A helical minibinder against a bacterial PTS EIIA domain

The starting design is a 69-residue minibinder that lays its first and third helices against a bacterial PTS EIIA type-2 domain-containing protein. None of these binders was made or assayed; all structures and outcomes are predictions.

Target sequence: MKFREIFKSLKVVLDIEASSKDDAIRKLVDYLPVEKTKKELLYNAIMKRESLGSTGIGDGIAVPHARSLIPKDMCIVIGRLKNPIDFNSLDGKPVKLLFLIVAPPHDTKNRYLITLGKIAELSREISRDKRIFEVETEEEFVNELEKLLDKKS

Starting binder: MMTFDEVLELFVKFANEYERTGSTKSLAKLIKRAKKEGSEDTVKELVLLFHLEYEPNKKVYNKYVKEFN

Folding the sequences together gives this model.
Amino acid sequence: MKFREIFKSLKVVLDIEASSKDDAIRKLVDYLPVEKTKKELLYNAIMKRESLGSTGIGDGIAVPHARSLIPKDMCIVIGRLKNPIDFNSLDGKPVKLLFLIVAPPHDTKNRYLITLGKIAELSREISRDKRIFEVETEEEFVNELEKLLDKKS
Amino acid sequence: MMTFDEVLELFVKFANEYERTGSTKSLAKLIKRAKKEGSEDTVKELVLLFHLEYEPNKKVYNKYVKEFN
Repeated sequence: MKFREIFKSLKVVLDIEASSKDDAIRKLVDYLPVEKTKKELLYNAIMKRESLGSTGIGDGIAVPHARSLIPKDMCIVIGRLKNPIDFNSLDGKPVKLLFLIVAPPHDTKNRYLITLGKIAELSREISRDKRIFEVETEEEFVNELEKLLDKKS
Repeated sequence: MMTFDEVLELFVKFANEYERTGSTKSLAKLIKRAKKEGSEDTVKELVLLFHLEYEPNKKVYNKYVKEFN
């Protein structure tokens, strides 16, 4: 599955100032392409999933996520934090890069699971190749991410 | 050897079966195959995907990572 299929609805936000897991997730939810009145419901759904076990997968990366009837299709917000924060990650390291994902409960093409898998595999390349952490614009970020993802395929 | 795309397709088949039946047998077979092929990264990714979607308990994750090491 190619970059464009995975990131059909994508917003990238760089150098976010966040003080905690809750703060970071709330700020990223604000960028979701949904009605303002629905954003608190999505925040709560994501935090409910997070409470079962951290989505910090290691190497400075987290994937806070939820299934919800609110979005019409899968939506992704990528946030790069200015400073890493504690996330109770699987490897104990703080998180600097978040892939926030909301998807409908039924995904006929299984794009949701494939997306999680691609981010998990890509995380090693992202942490090794510091370029994604050094780019100054969202356009450059997207270009670097596309290179990494399409090369891995 | 399995490609990354093949691994994800097989994981999706497992996921659909698991949601219907609760059986982890096809995941266990997929992990055994990845281990036989010497793909340590694939084994870790399969365990991570199961953790993220179905079993978000860190202790269970650590147990499986040790078991399939």

On binder helix 1, Phe4, Leu8 and Val12 cover the target from Asn110 to Glu121. Helix 3 sets binder Leu52 among target Thr55, Ile57, Val63 and His65, while binder Asp41 and Glu45 pair with target Arg124. The following loop meets target Arg49, and helix 4 rests on target Leu90. Each trial mutates the best binder so far, called the reference, and is compared with it.

Trial 1, Asp5His+Leu48Ile, ranks far worse. In the reference, Asp5 forms a salt bridge with target Lys118, and Leu48 lies against target Ile57. Losing the charge or branching nearer the backbone could each hurt, but the variant cannot be placed reliably.

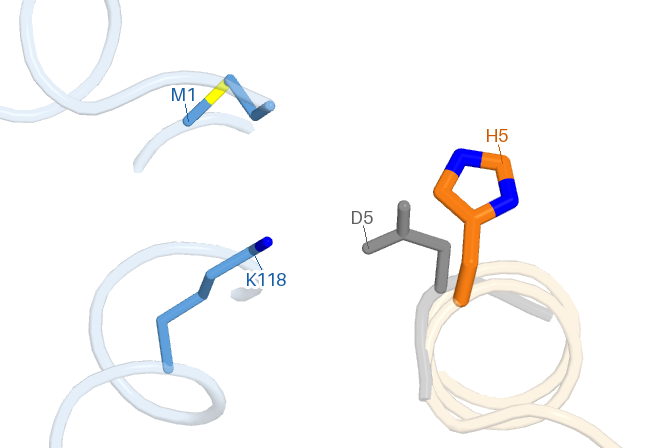
Asp5His overlaid on the reference pose near target Lys118, with the old side chain gray, the new one orange and target residues blue. Dashes in these pictures mark polar contacts in a single prediction; the discussion ignores those that don't recur across predictions.

In trial 2, Ala15Gln+Leu52His is far inferior by the score. Ala15 only grazes target Leu113, whereas binder Leu52 occupies a largely nonpolar pocket. Polar histidine may fit poorly there, though no dependable pose emerges.

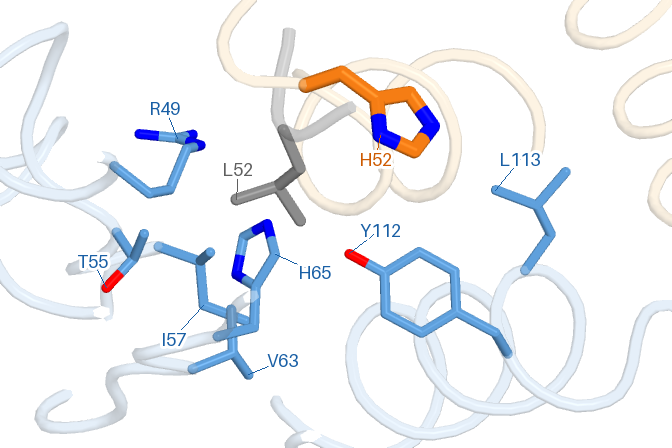
Leu52His overlaid on the reference pose among target Thr55, Ile57, Val63 and His65.

Trial 3, Leu48Met+Leu52Tyr, underperforms badly in silico. Both leucines touch target Ile57, and without them the binder's placement is uncertain. Tyrosine may be too bulky, but its effect cannot be separated from methionine's.

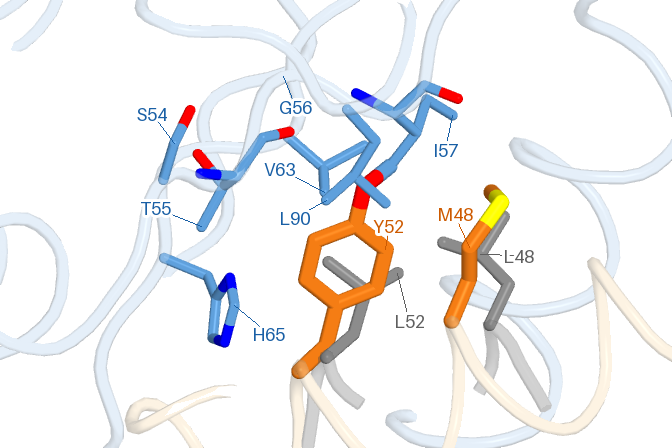
Leu48Met+Leu52Tyr with target Ile57, Val63, His65 and Leu90.

Trial 4, Val12Ile+Lys44Ile, ranks better and becomes the reference. Ile12 keeps target Asn110 and trades target Leu113 for Ile114. On helix 3, Ile44 leans on target Arg124, where lysine had no lasting partner. Added nonpolar surface and less positive charge near arginine plausibly help, although binder Glu53 loses its polar links to target Arg67 and Tyr112.

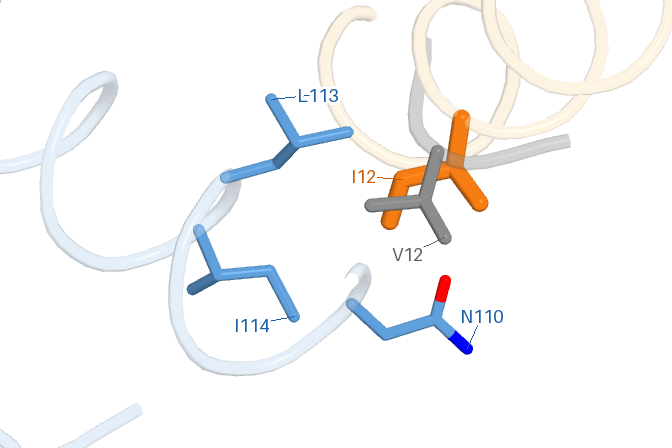
Val12Ile with target Asn110, Leu113 and Ile114.

Trial 5, Thr24Ser+Pro56Ala, is expected to give a much weaker binder. Both are loop positions: Thr24 has no regular target partner, while Pro56 rests on target Arg49, Leu52 and Gly53. Without a trustworthy pose for the variant, the cause stays open.

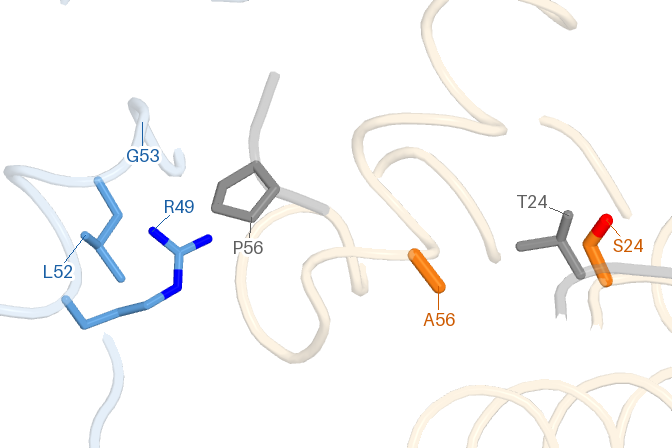
Thr24Ser+Pro56Ala overlaid on the reference pose, with target Arg49, Leu52 and Gly53.

In trial 6, Asp41Ile+Glu45Leu ranks far worse. Asp41 pairs with target Arg124 and Arg128, whereas Ile41 hardly reaches the surface. Leu45 settles on target Gly117 and Ala120, and the binder shifts. New nonpolar contact apparently cannot replace the salt bridges.

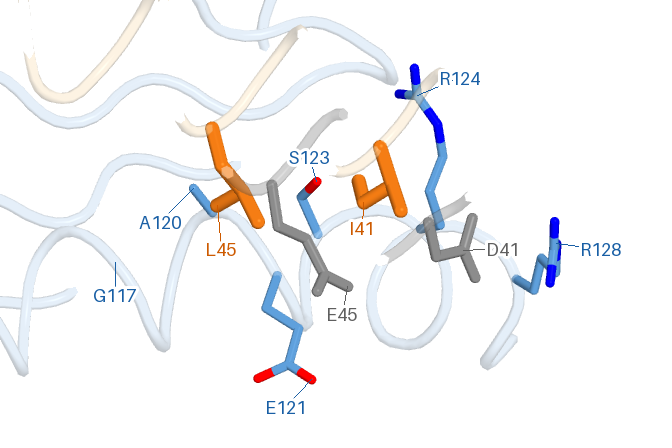
Asp41Ile+Glu45Leu with target Gly117, Ala120, Arg124 and Arg128.

Trial 7, Glu45Tyr+Pro56Asp, is greatly inferior by the score. Tyr45 covers target Gly117, Ala120 and Glu121 but gives up glutamate's contact with target Arg124. Asp56 loses the loop packing that proline supplied. Either change could be responsible.

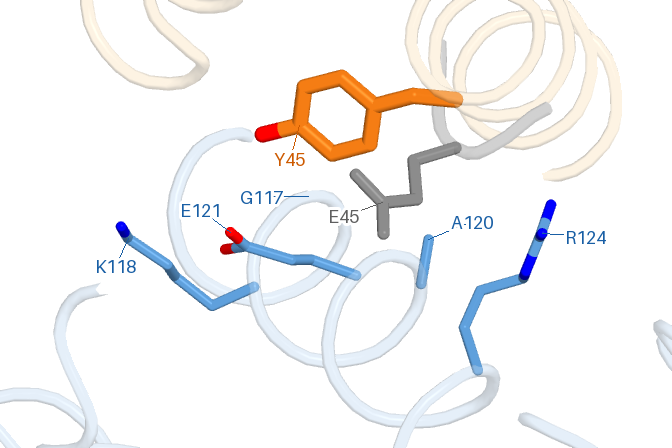
Glu45Tyr with target Gly117, Ala120, Glu121 and Arg124.

Trial 8, Phe4His+Ile44Tyr, underperforms in silico. His4 hydrogen-bonds to target Glu121 but no longer covers target Gly117. Tyr44 stays on target Arg124 and bonds to the backbone of target Ile57. New hydrogen bonds need not pay, since polar groups must shed water to form them.

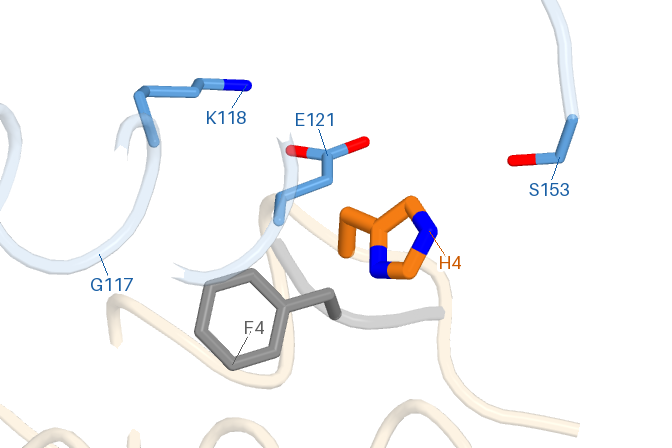
Phe4His with target Gly117, Lys118 and Glu121.

In trial 9, Phe4Tyr+Glu19Ala ranks far worse. Tyr4 retains phenylalanine's packing and hydrogen-bonds to the backbone of target Gly117, while binder Leu8 loses target Ile114. Position 19 has no stable contact either way. Together with trial 8, this suggests, without isolating it, a preference for a nonpolar ring at position 4.

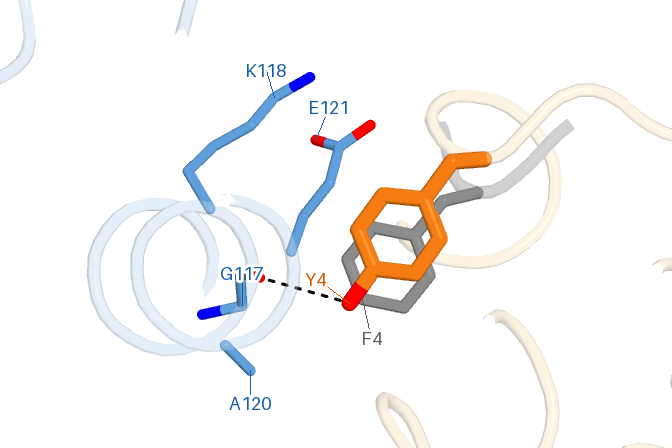
Phe4Tyr with target Gly117, Ala120 and Glu121.

Trial 10, Leu49Val+Tyr54Phe, is expected to yield a weaker binder. Leu49 spans target Leu116 and Gly117; the shorter valine reaches only the former. Phe54 sits more fully on target Leu113 than tyrosine did. Valine's reduced reach or lower helix propensity may outweigh that gain.

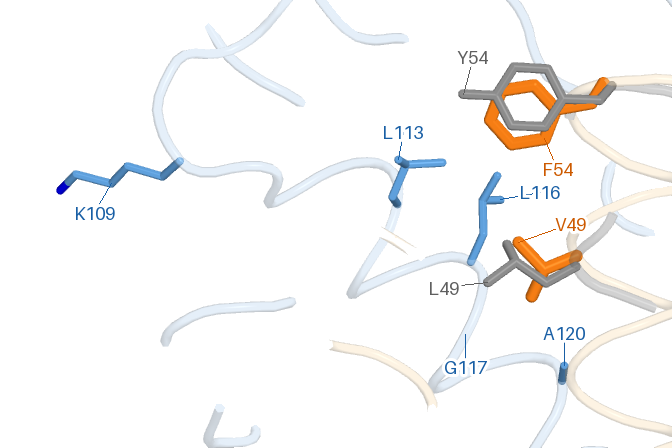
Leu49Val+Tyr54Phe with target Leu113, Leu116 and Gly117.

Trial 11, Leu52Val+Tyr61Leu, is far inferior by the score. Val52 preserves the backbone hydrogen bonds to target Arg49 and His65 and touches target Val63 and Leu116, but stops packing against target Thr55, Ile57 and His65. Leu61 still meets target Leu90, so an underfilled pocket seems the likelier cause.

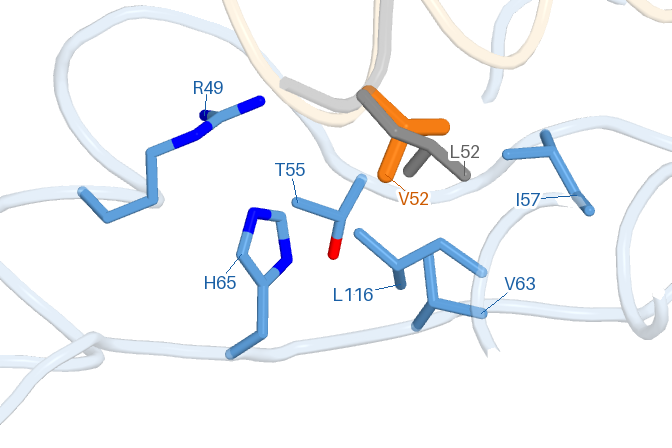
Leu52Val with target Thr55, Ile57, Val63, His65 and Leu116.

In trial 12, Gly38Ala+Pro56Ala outperforms the reference in silico and replaces it. Ala56 keeps target Arg49 and Leu52, and binder Asn16 gains a hydrogen bond to target Asn110. Ala38, like glycine, has no persistent target contact, but might steady its loop. Pro56Ala also appeared in trial 5, so its presence alone does not decide the outcome.

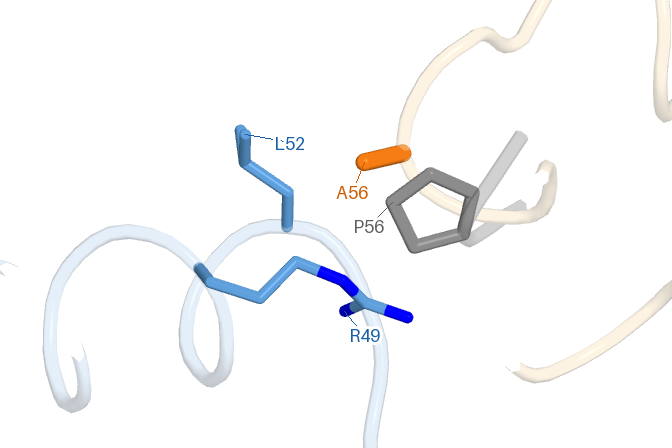
Pro56Ala with target Arg49 and Leu52, the old binder overlaid on the new pose.

Trial 13, Leu52Lys+Ala56Ser, ranks far worse. No reliable complex is obtained. Burying a charge beside target Ile57 and Val63, near the target's positive Arg49, is probably costly, though serine in the loop may contribute.

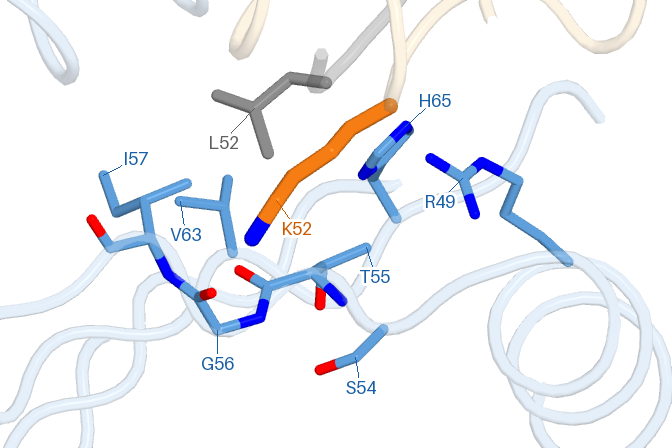
Leu52Lys overlaid on the reference pose among target Arg49, Ile57, Val63 and His65.

Trial 14, Glu19Asp+Asp41Glu, is inferior by the score. Position 19 goes from brushing target His106 to a salt bridge with target Lys109, and Glu41 maintains the pairing with target Arg124 and Arg128. The contacts do not explain the decline.

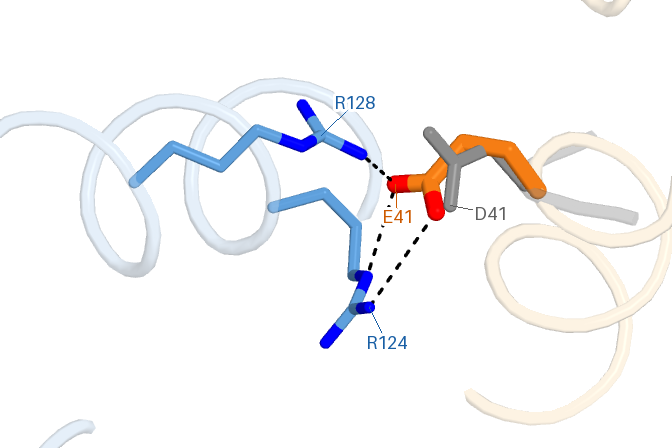
Asp41Glu with target Arg124 and Arg128.

In trial 15, Val47Phe+Glu55Ser is expected to be a stronger binder and is carried forward. Phe47 reaches from helix 3 to target Leu90, which valine did not engage. Loop position 55 exchanges contact with target Gly53 for a hydrogen bond to target Arg49. Covering a hydrophobic side chain and giving arginine a compact partner could both help.

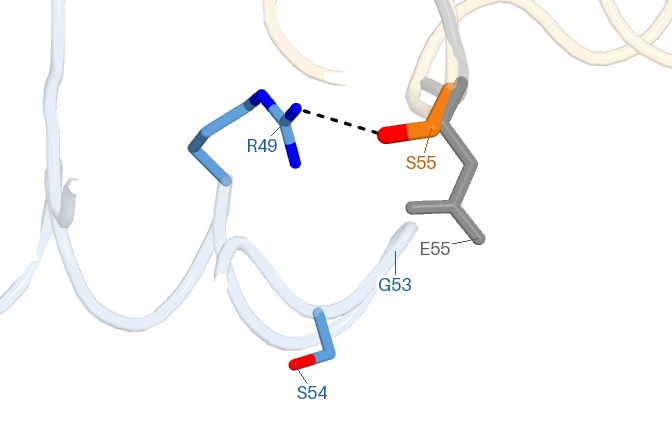
Glu55Ser with target Arg49, Gly53 and Ser54.

Trial 16, Glu45Met+Leu52Met, ranks about level, so the reference stays. Met45 removes a negative charge beside target Glu121. Met52 keeps target Ile57, Val63 and Leu116 and adds Ala120, but loses target Thr55 and His65. Flexible, nonpolar methionine seems tolerated, although a gain at one site could mask a loss at the other.

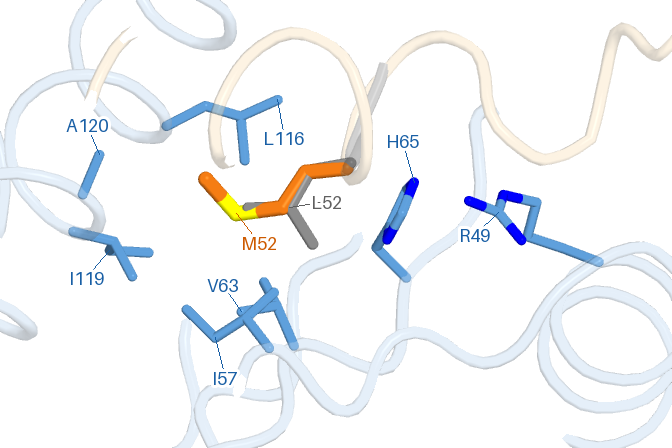
Leu52Met with target Ile57, Val63, Leu116 and Ala120.

Trial 17, Glu19Tyr+Ser55Trp, underperforms by a wide margin in silico. Tyr19 finds no lasting partner. Trp55 lies on target Gly53 and Ser54 without serine's bond to target Arg49, and binder Leu52 stops packing against target His65. The large ring may disturb the neighbouring pocket.

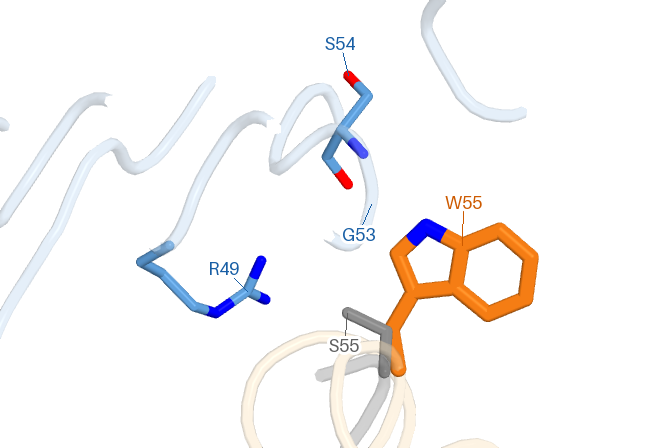
Ser55Trp with target Arg49, Gly53 and Ser54.

In trial 18, Phe11Ile+Phe47Val ranks worse. Position 11 only skims target Leu113 with either residue. Restoring Val47 removes its contact with target Leu90, and binder Asn16 loses its bond to target Asn110. This supports a role for Phe47, though Phe11 may matter too.

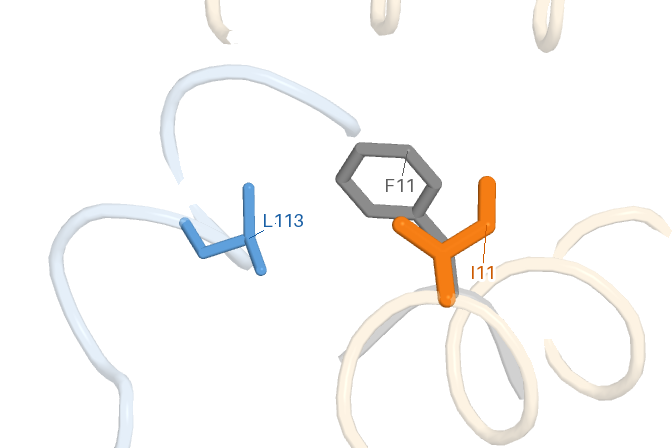
Phe11Ile with target Leu113.

The best design is that of trial 15, carrying Val12Ile+Gly38Ala+Lys44Ile+Val47Phe+Glu55Ser+Pro56Ala. It ranks far better than the start, and its interface is predicted with confidence.

Final binder: MMTFDEVLELFIKFANEYERTGSTKSLAKLIKRAKKEASEDTVIELFLLFHLEYSANKKVYNKYVKEFN

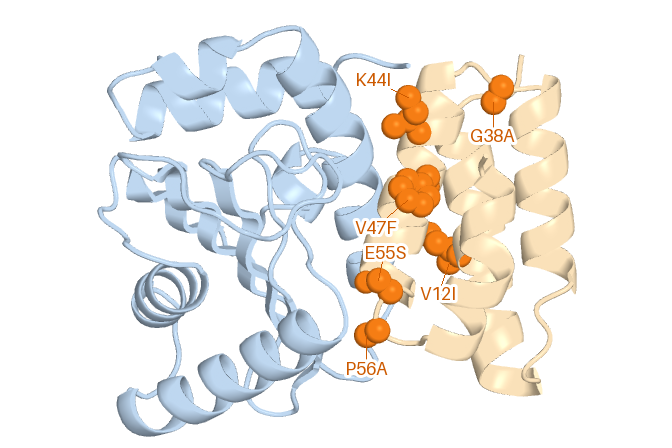
The final complex, with the target pale blue, the binder pale orange and side chains that differ from the start as orange spheres.

The predictions favor a nonpolar centre with polar edges, though paired mutations make each assignment an inference. Binder position 52 suits leucine, or perhaps methionine, against target Ile57 and Val63, supported by binder Leu48 and Leu49. Binder Phe4, Leu8 and Ile12 follow the target helix around Ile114 and Gly117, binder Phe47 covers target Leu90, and binder Ile44 leans on target Arg124. At the edges, the favored design offers Asp41 to target Arg124 and Arg128, Asp5 to target Lys118, and small Ser55 and Ala56 to target Arg49.

The predictions disfavor designs with charged, aromatic or shortened side chains at binder position 52, polar rings at 4, valine at 49, isoleucine at 41, tryptophan at 55 or aspartate at 56, even when those designs gain other contacts.